# Nanobody variants against an Agromyces head-tail adaptor protein

Target, the head-tail adaptor protein: MGTNRRYPDRADERADEIRLEQAKLGSPVSLTTAEVRRTGHGAEAREPIPVNASVRYRFVYEEPRTVEGEAMAWTRGAVLVKYLDPVTNQDQFVWVYANAVTRRTQP

Starting nanobody (both chains numbered sequentially): QWQLVESGGGLVQAGGSLRLSCTASGFAVDLHMMGWYRQTAGNEREWVAFITAGGIRIYADSVKGRFTISRDNAKNTVYLQMNSLKPEDTAVYYCAADIDEFNTFSWGQGTPVTVSS

Backbone model:
């Protein structure tokens, strides 16, 4: 599982920091399949659209976090957002309601 | 428990085609977002293609027009049809599904694909 990082003597420490940050936030909260279906039929974005999205995290109840990402697909009432988690450097995909999303003019 | 079983990898010449399969057990493939990542020489996994529960297909720019994701709900299987393969497509391909208590993607063991020039 583990991959050497550019600074191997700090790899365990960085991995522990990432796990701690994830434990504090929990997972992003995505709409369920049923919730998305109730917002209408879906369509693929012909090309990704830069957006900001308000994403709730499981253990952060008071304030959703704004993420910079791309809209990949949508229904009339929901948007599938891809964003890069800067802690893990891995793409996350979440469905959010459309009112939580605003277009960016340029990333 | 759930399981993802990948197959279809191998050695192929540039310009050739392969079809990868991912058969799921323990959950229905049309109730989850499923797709494929690949891992190349840079040690980072990169996403390749996903199909949403509602059937919307999305692709990374590097594979658009060459790869097609599909699913067969009766066989509980997701496919990646890879056409016009290039040496740059050489990687281990992982099936992924958003099966989670904690919204993390779960992975299969990977199926290696080598594209020779």
């Amino acid at each position: 599982m583990g991959t050497n990082r550019r600074y191997p003597d700090r790899a365990d420490e960085r991995a522990d920091e990432i796990r701690l940050e994830q434990a504090k936030l929990g997972s992003p909260v995505s709409l369920t399949t049923a919730e998305v279906r109730r917002t209408g039929h879906g369509a693929e974005a012909r090309e990704p659209i830069p957006v900001n999205a308000s994403v709730r995290y499981r253990f952060v109840y008071e304030e959703p976090r704004t993420v910079e990402g791309e809209a990949m697909a949508w229904t009339r009432g929901a948007v599938l957002v891809k964003y890069l988690d800067p802690v893990t450097n891995q793409d996350q995909f979440v469905w959010v309601y459309a009112n939580a999303v605003t277009r960016r003019t340029q990333p | 428990q759930w399981q993802l079983v990948e197959s279809g990898g191998g050695l192929v010449q540039a310009g050739g085609s392969l079809r990868l399969s991912c058969t799921a057990s323990g959950f229905a493939v049309d109730l989850h977002m499923m797709g494929w990542y690949r891992q190349t020489a840079g040690n980072e996994r990169e996403w390749v293609a996903f199909i949403t529960a509602g059937g919307i297909r999305i692709y990374a720019d590097s594979v658009k027009g060459r790869f097609t994701i599909s699913r067969d709900n009766a066989k509980n299987t997701v496919y990646l049809q890879m056409n016009s393969l290039k040496p740059e497509d050489t990687a281990v391909y992982y099936c992924a599904a958003d099966i989670d208590e904690f919204n993390t993607f779960s992975w299969g063991q990977g199926t290696p694909v080598t594209v020779s020039s």

All structures and binding outcomes here are predicted rather than measured.

## G54L

The binder's Gly54, in CDR2, makes no steady target contact. Does G54L tighten or loosen binding?

Result: Predicted binding tightens greatly, and G54L is kept. Leu54 rests against the target's Val36 and Arg37, and binder Ala53 gains a backbone hydrogen bond to that arginine. Leucine probably buries nonpolar surface that glycine leaves exposed.

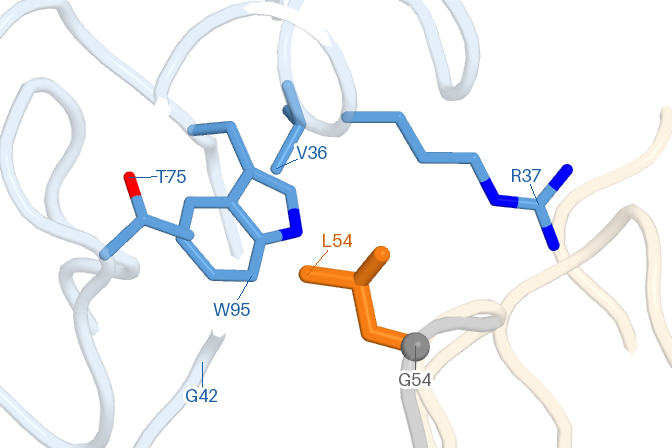
G54L (old side chain gray, new orange) beside target Val36 and Arg37 (blue). These views use one predicted model apiece and draw its polar contacts as dashes; the text goes by what most predictions agree on, which may be fewer bonds.

## L54E

Would replacing that CDR2 leucine with glutamate, beside target Val36 and Arg37, weaken binding?

Result: Yes, predicted binding is far weaker. Glu54 only grazes those residues, and the binder shifts. A charged group seems a poor substitute for nonpolar packing.

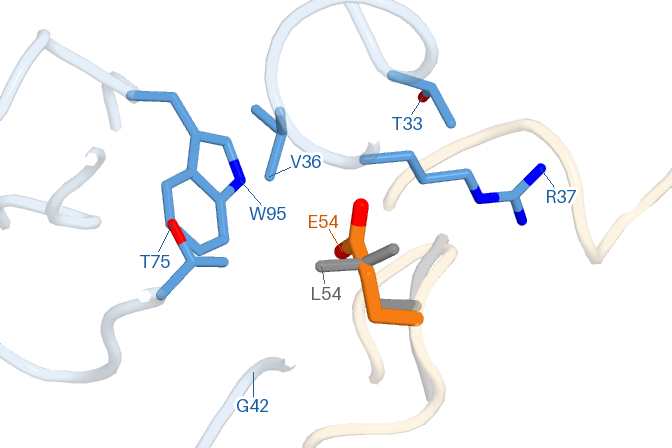
L54E beside target Thr33, Val36, Arg37 and Trp95.

## M33I and F102Y

Met33 in CDR1 contacts target Leu80 and Phe93. Phe102 in CDR3 lies against target Arg58 and Phe59, with a backbone hydrogen bond to Ser27. Does this variant bind better or worse than the best design so far?

Result: Worse; predicted binding drops. Ile33 only brushes target Leu80 and Trp95, while Tyr102 keeps the bond but packs against Ser27 instead. Lost packing at either site could be responsible.

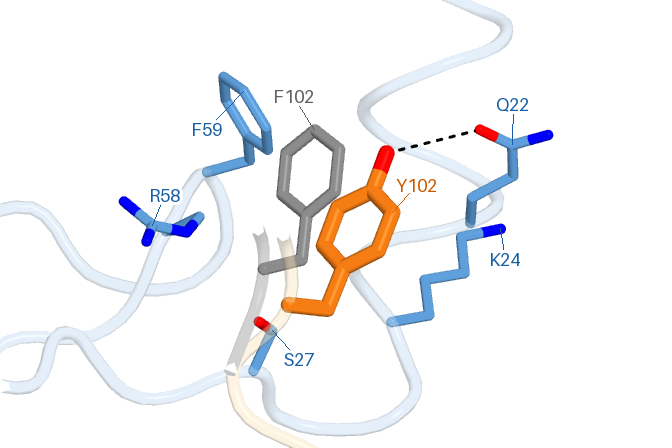
F102Y near target Ser27, Arg58 and Phe59.

## D30F

Asp30 in CDR1 lightly contacts target Arg37. Is D30F harmful or helpful to the complex?

Result: Harmful, as modelled. Phe30 finds no lasting partner, though so small a contact change hardly explains the drop.

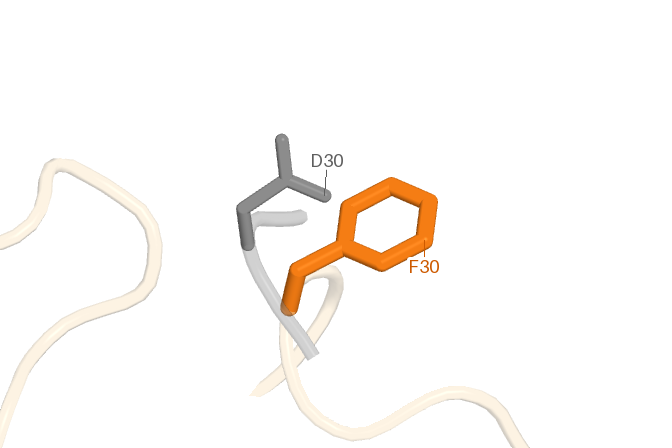
D30F, with no target residue close enough to draw.

## Y59T

Tyr59 in CDR2 just reaches target Met72. Is Y59T neutral for binding?

Result: Yes, it is predicted to be roughly neutral, and it is not kept. The binder shifts and Thr59 holds no contact, suggesting that the ring contributes little.

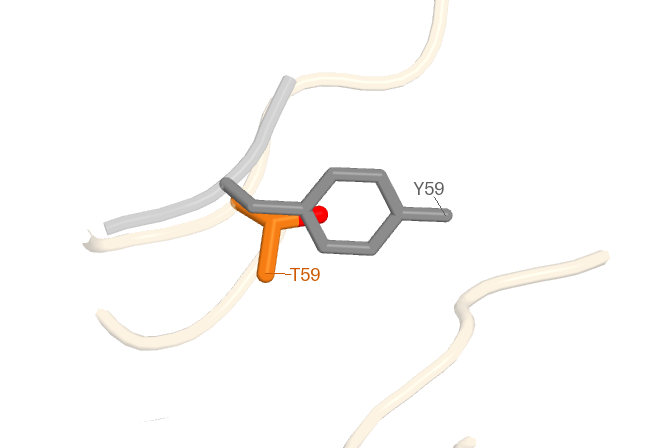
Y59T, with no target residue within drawing range.

## I58Y and T104E

Ile58 in CDR2 sits against target Met72 and Phe93; Thr104 in CDR3 has no steady partner. Do these mutations tighten or loosen binding?

Result: Predicted binding loosens sharply, and the binder cannot be placed reliably. Tyrosine may crowd the site, but this pair does not separate the two effects.

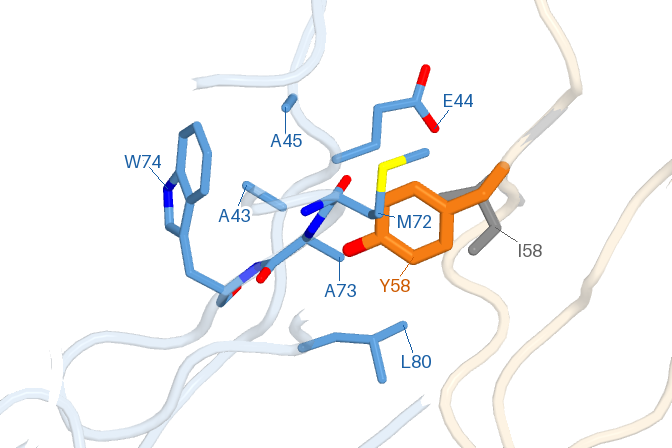
I58Y, laid onto the earlier design's pose, near target Met72, Ala73 and Leu80.

## L54D

The binder's Leu54 covers target Val36 and Arg37. Would L54D bind less well than the best design so far?

Result: Yes, it is expected to bind less well. Asp54 forms a salt bridge with Arg37, but the binder shifts and loses backbone hydrogen bonds to target Ser27, Arg37 and Arg58. The bridge may explain why aspartate costs less than glutamate.

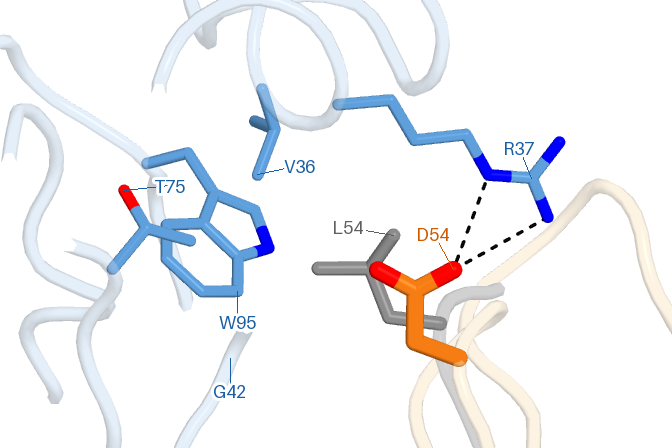
L54D beside target Val36 and Arg37.

## N103V

Asn103 in CDR3 hydrogen-bonds to the backbone of target Phe93. Does N103V bind better or worse?

Result: Neither; predicted binding is about the same, and Asn103 stays. Val103 skims target Ser27 in a shifted pose. New contacts, including a hydrogen bond from binder Tyr37 to the backbone of target Asp91, may offset the losses.

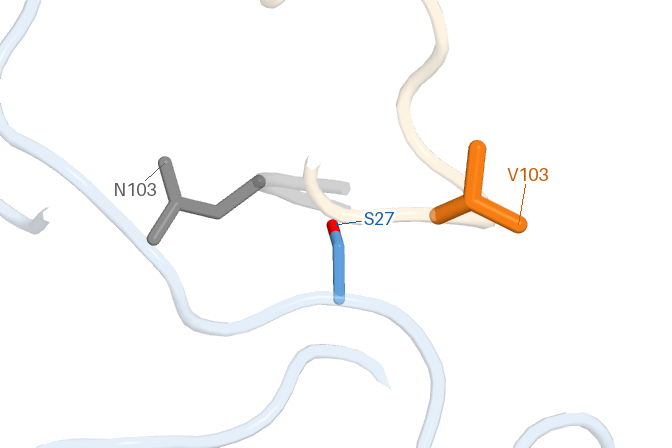
N103V near target Ser27, with the old binder laid onto the new pose.

## I56L and F105Y

Ile56 in CDR2 lies along target Gly42, Ala43, Glu44 and Ala73; Phe105 in CDR3 meets target Phe93. Is this pair harmful or helpful?

Result: Helpful, by prediction, and both mutations join G54L. Leu56 keeps those contacts and adds target Trp95, while Tyr105 only brushes target Gln92 and Phe93. Binder Arg57 and Glu101 gain backbone hydrogen bonds to target Glu44 and Ser30, respectively. Leucine's shape may fit better, but neither mutation is tested alone.

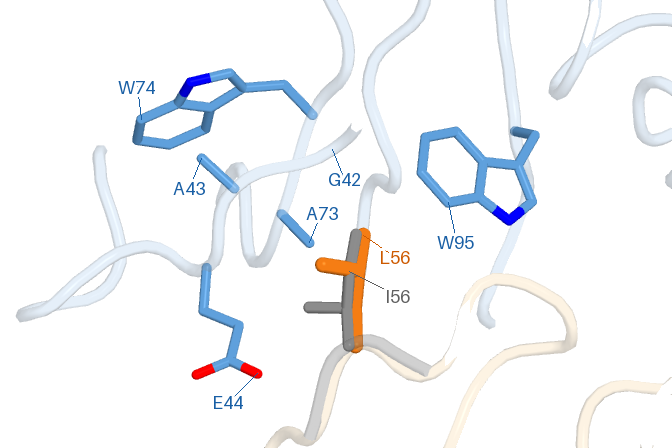
I56L among target Gly42, Ala43, Glu44, Ala73 and Trp95.

## I58M

The binder's Ile58 rests on target Met72 and Phe93. Is methionine a neutral replacement?

Result: No, it is strongly detrimental to predicted binding. Met58 trades target Phe93 for Leu80, and binder Glu101 loses its bond to target Ser30. Hydrophobicity alone seems insufficient; a compact, branched shape probably matters.

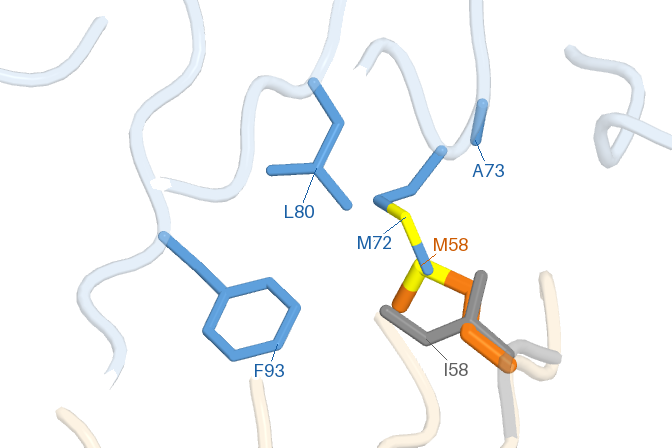
I58M beside target Met72, Leu80 and Phe93.

## F50E and T52Y

In CDR2, Phe50 presses against target Phe93, and Thr52 grazes target Leu80 and Trp95. With F50E and T52Y, is binding tightened or loosened?

Result: Greatly loosened, as computed, with no dependable placement of the binder. Charge against a nonpolar patch, added bulk, or both could be the cause.

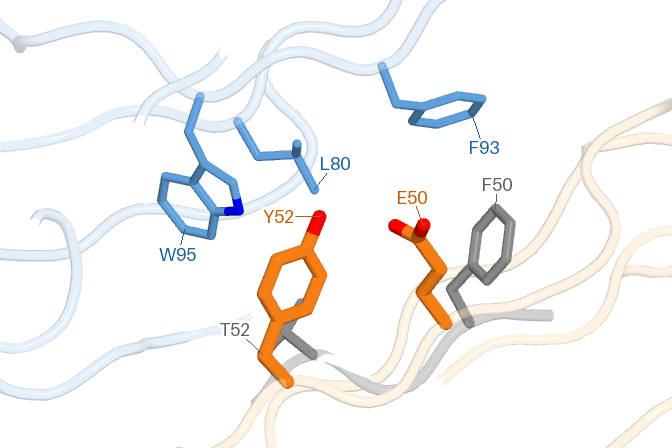
F50E and T52Y near target Leu80, Phe93 and Trp95.

## M33L and I58V

Binder Met33 contacts target Leu80 and Phe93, while binder Ile58 contacts target Met72 and Phe93. Would this variant bind less well?

Result: No, it is predicted to bind about as well, though it is not kept. Of those partners, Leu33 retains Phe93 and Val58 retains Met72. Valine shares isoleucine's branching near the backbone, which may make it tolerable in this pair.

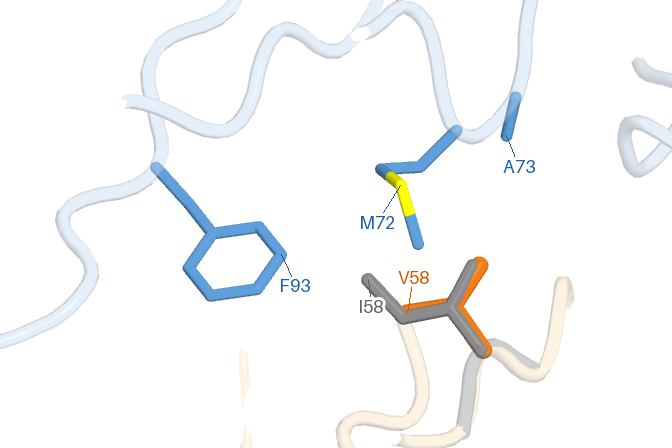
I58V near target Met72 and Phe93, with the old binder laid onto the new pose.

## I58Y

Here only the binder's Ile58, against target Met72 and Phe93, changes. Is binding better or worse with tyrosine?

Result: Far worse; predicted binding falls steeply, and no reliable pose emerges. Tyrosine alone is enough for this, probably because its ring is too large for the site.

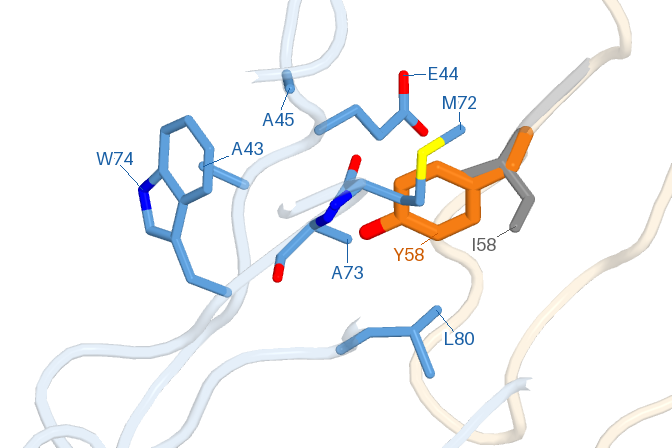
I58Y, laid onto the earlier design's pose, near target Met72, Trp74 and Leu80.

## R57Y and E101L

Arg57 in CDR2 makes a backbone hydrogen bond to target Glu44. Glu101 in CDR3 bonds backbone to backbone with target Ser30 and leans on Thr32. Are these mutations harmful or helpful?

Result: Harmful to predicted binding. Tyr57 keeps its bond, but Leu101 moves to target Arg58, and the shifted binder loses CDR1 hydrogen bonds to target Thr33 and Arg37. Either mutation could drive these losses.

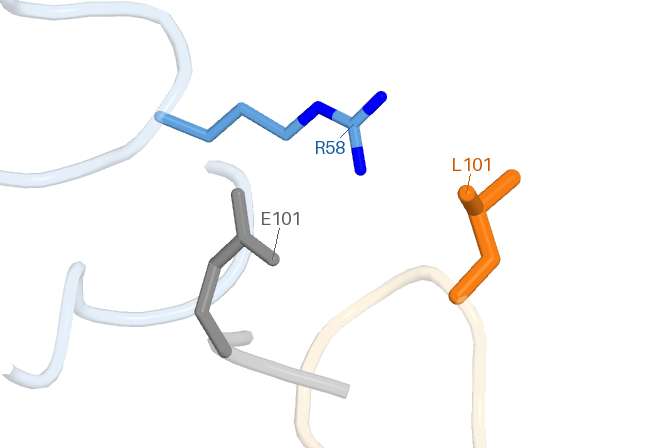
E101L near target Arg58, with the old binder laid onto the new pose.

## I58Y and Y105V

Binder Ile58 meets target Met72 and Phe93; Tyr105 in CDR3 skims target Gln92 and Phe93. Is this pair neutral?

Result: No, it is predicted to be highly detrimental, and the pose is uncertain. I58Y does this alone, so the effect of Y105V is unclear.

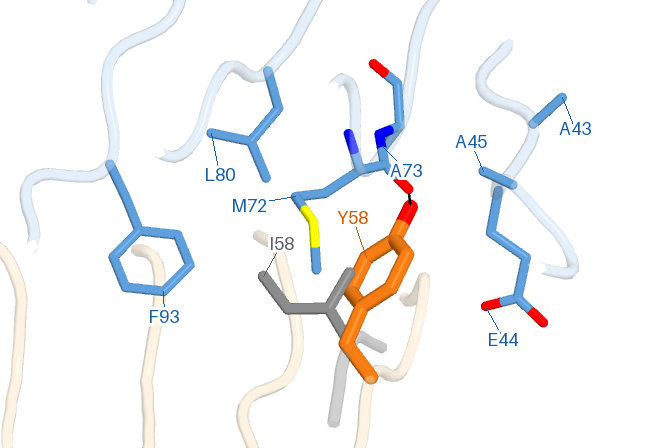
I58Y near target Met72, Leu80 and Phe93.

## D30Y

In the best design so far, Asp30 in CDR1 makes a backbone hydrogen bond to target Arg37. Does D30Y tighten or loosen binding?

Result: Seemingly neither, as modelled, and Asp30 stays. Tyr30 has no steady contact, and the binder shifts. New hydrogen bonds to target Arg46 and Arg58 may balance those lost.

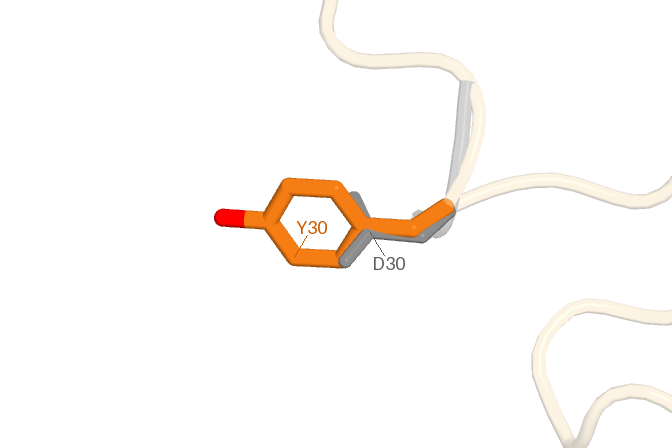
D30Y, with the old binder laid onto the new pose and no target residue close enough to draw.

## G55H and F102A

Gly55 in CDR2 grazes target Glu44; Phe102 in CDR3 lies against target Val29 and Arg58. Would this variant bind less well?

Result: No, expected binding is similar, and neither mutation is kept. His55 still only grazes Glu44, and Ala102 just reaches target Ser27. Hydrogen bonds rearrange elsewhere, perhaps compensating for the missing ring.

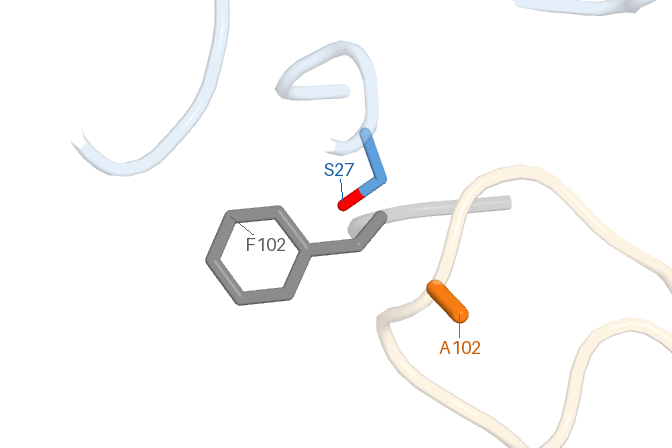
F102A near target Ser27, with the old binder laid onto the new pose.

## E101Q

Glu101 in CDR3 contacts target Thr32 and pairs backbones with Ser30. Does E101Q bind better or worse?

Result: Better; predicted binding improves, and the mutation is kept. Gln101 retains both contacts, packs against target Val29 and adds a hydrogen bond to Ser30's backbone. The likely reason is that an amide can donate a hydrogen bond, whereas a carboxylate cannot.

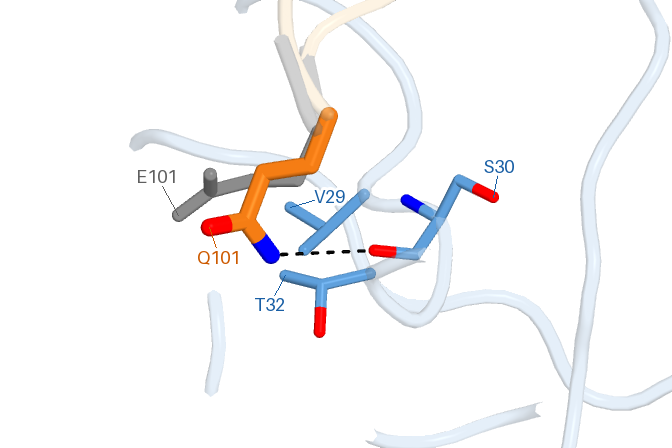
E101Q beside target Val29, Ser30 and Thr32.

## What this target wants from a binder

The best design overall carries G54L, I56L, E101Q and F105Y, and is predicted to bind far better than the start.

Its sequence: QWQLVESGGGLVQAGGSLRLSCTASGFAVDLHMMGWYRQTAGNEREWVAFITALGLRIYADSVKGRFTISRDNAKNTVYLQMNSLKPEDTAVYYCAADIDQFNTYSWGQGTPVTVSS

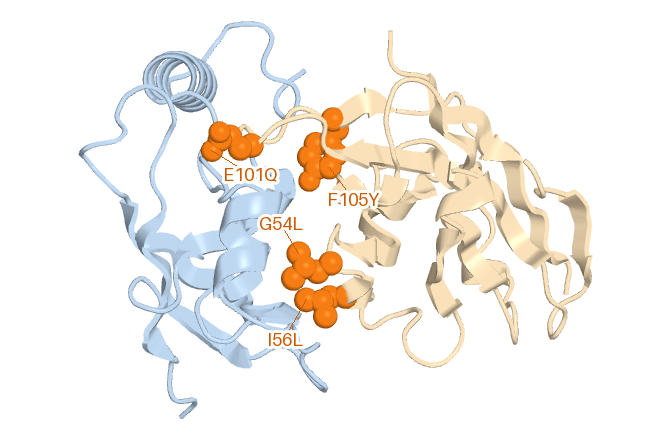
The final complex, target pale blue and binder pale orange, with side chains that differ from the start as orange spheres.

The predictions favor a largely nonpolar interface centered on CDR2. Binder Met33, Trp47, Phe50 and Ile58 gather around target Phe93. Position 58 suits a compact, branched side chain, and position 54 suits leucine against target Val36 and Arg37. Binder Leu56 reaches target Trp95, although its benefit is seen only together with F105Y. In CDR3, glutamine is favored at 101, where it hydrogen-bonds to the target's backbone.

On the binder, the predictions disfavor acidic residues at 54, tyrosine or methionine at 58, and phenylalanine at 30, along with the pairs F50E/T52Y, M33I/F102Y and R57Y/E101L.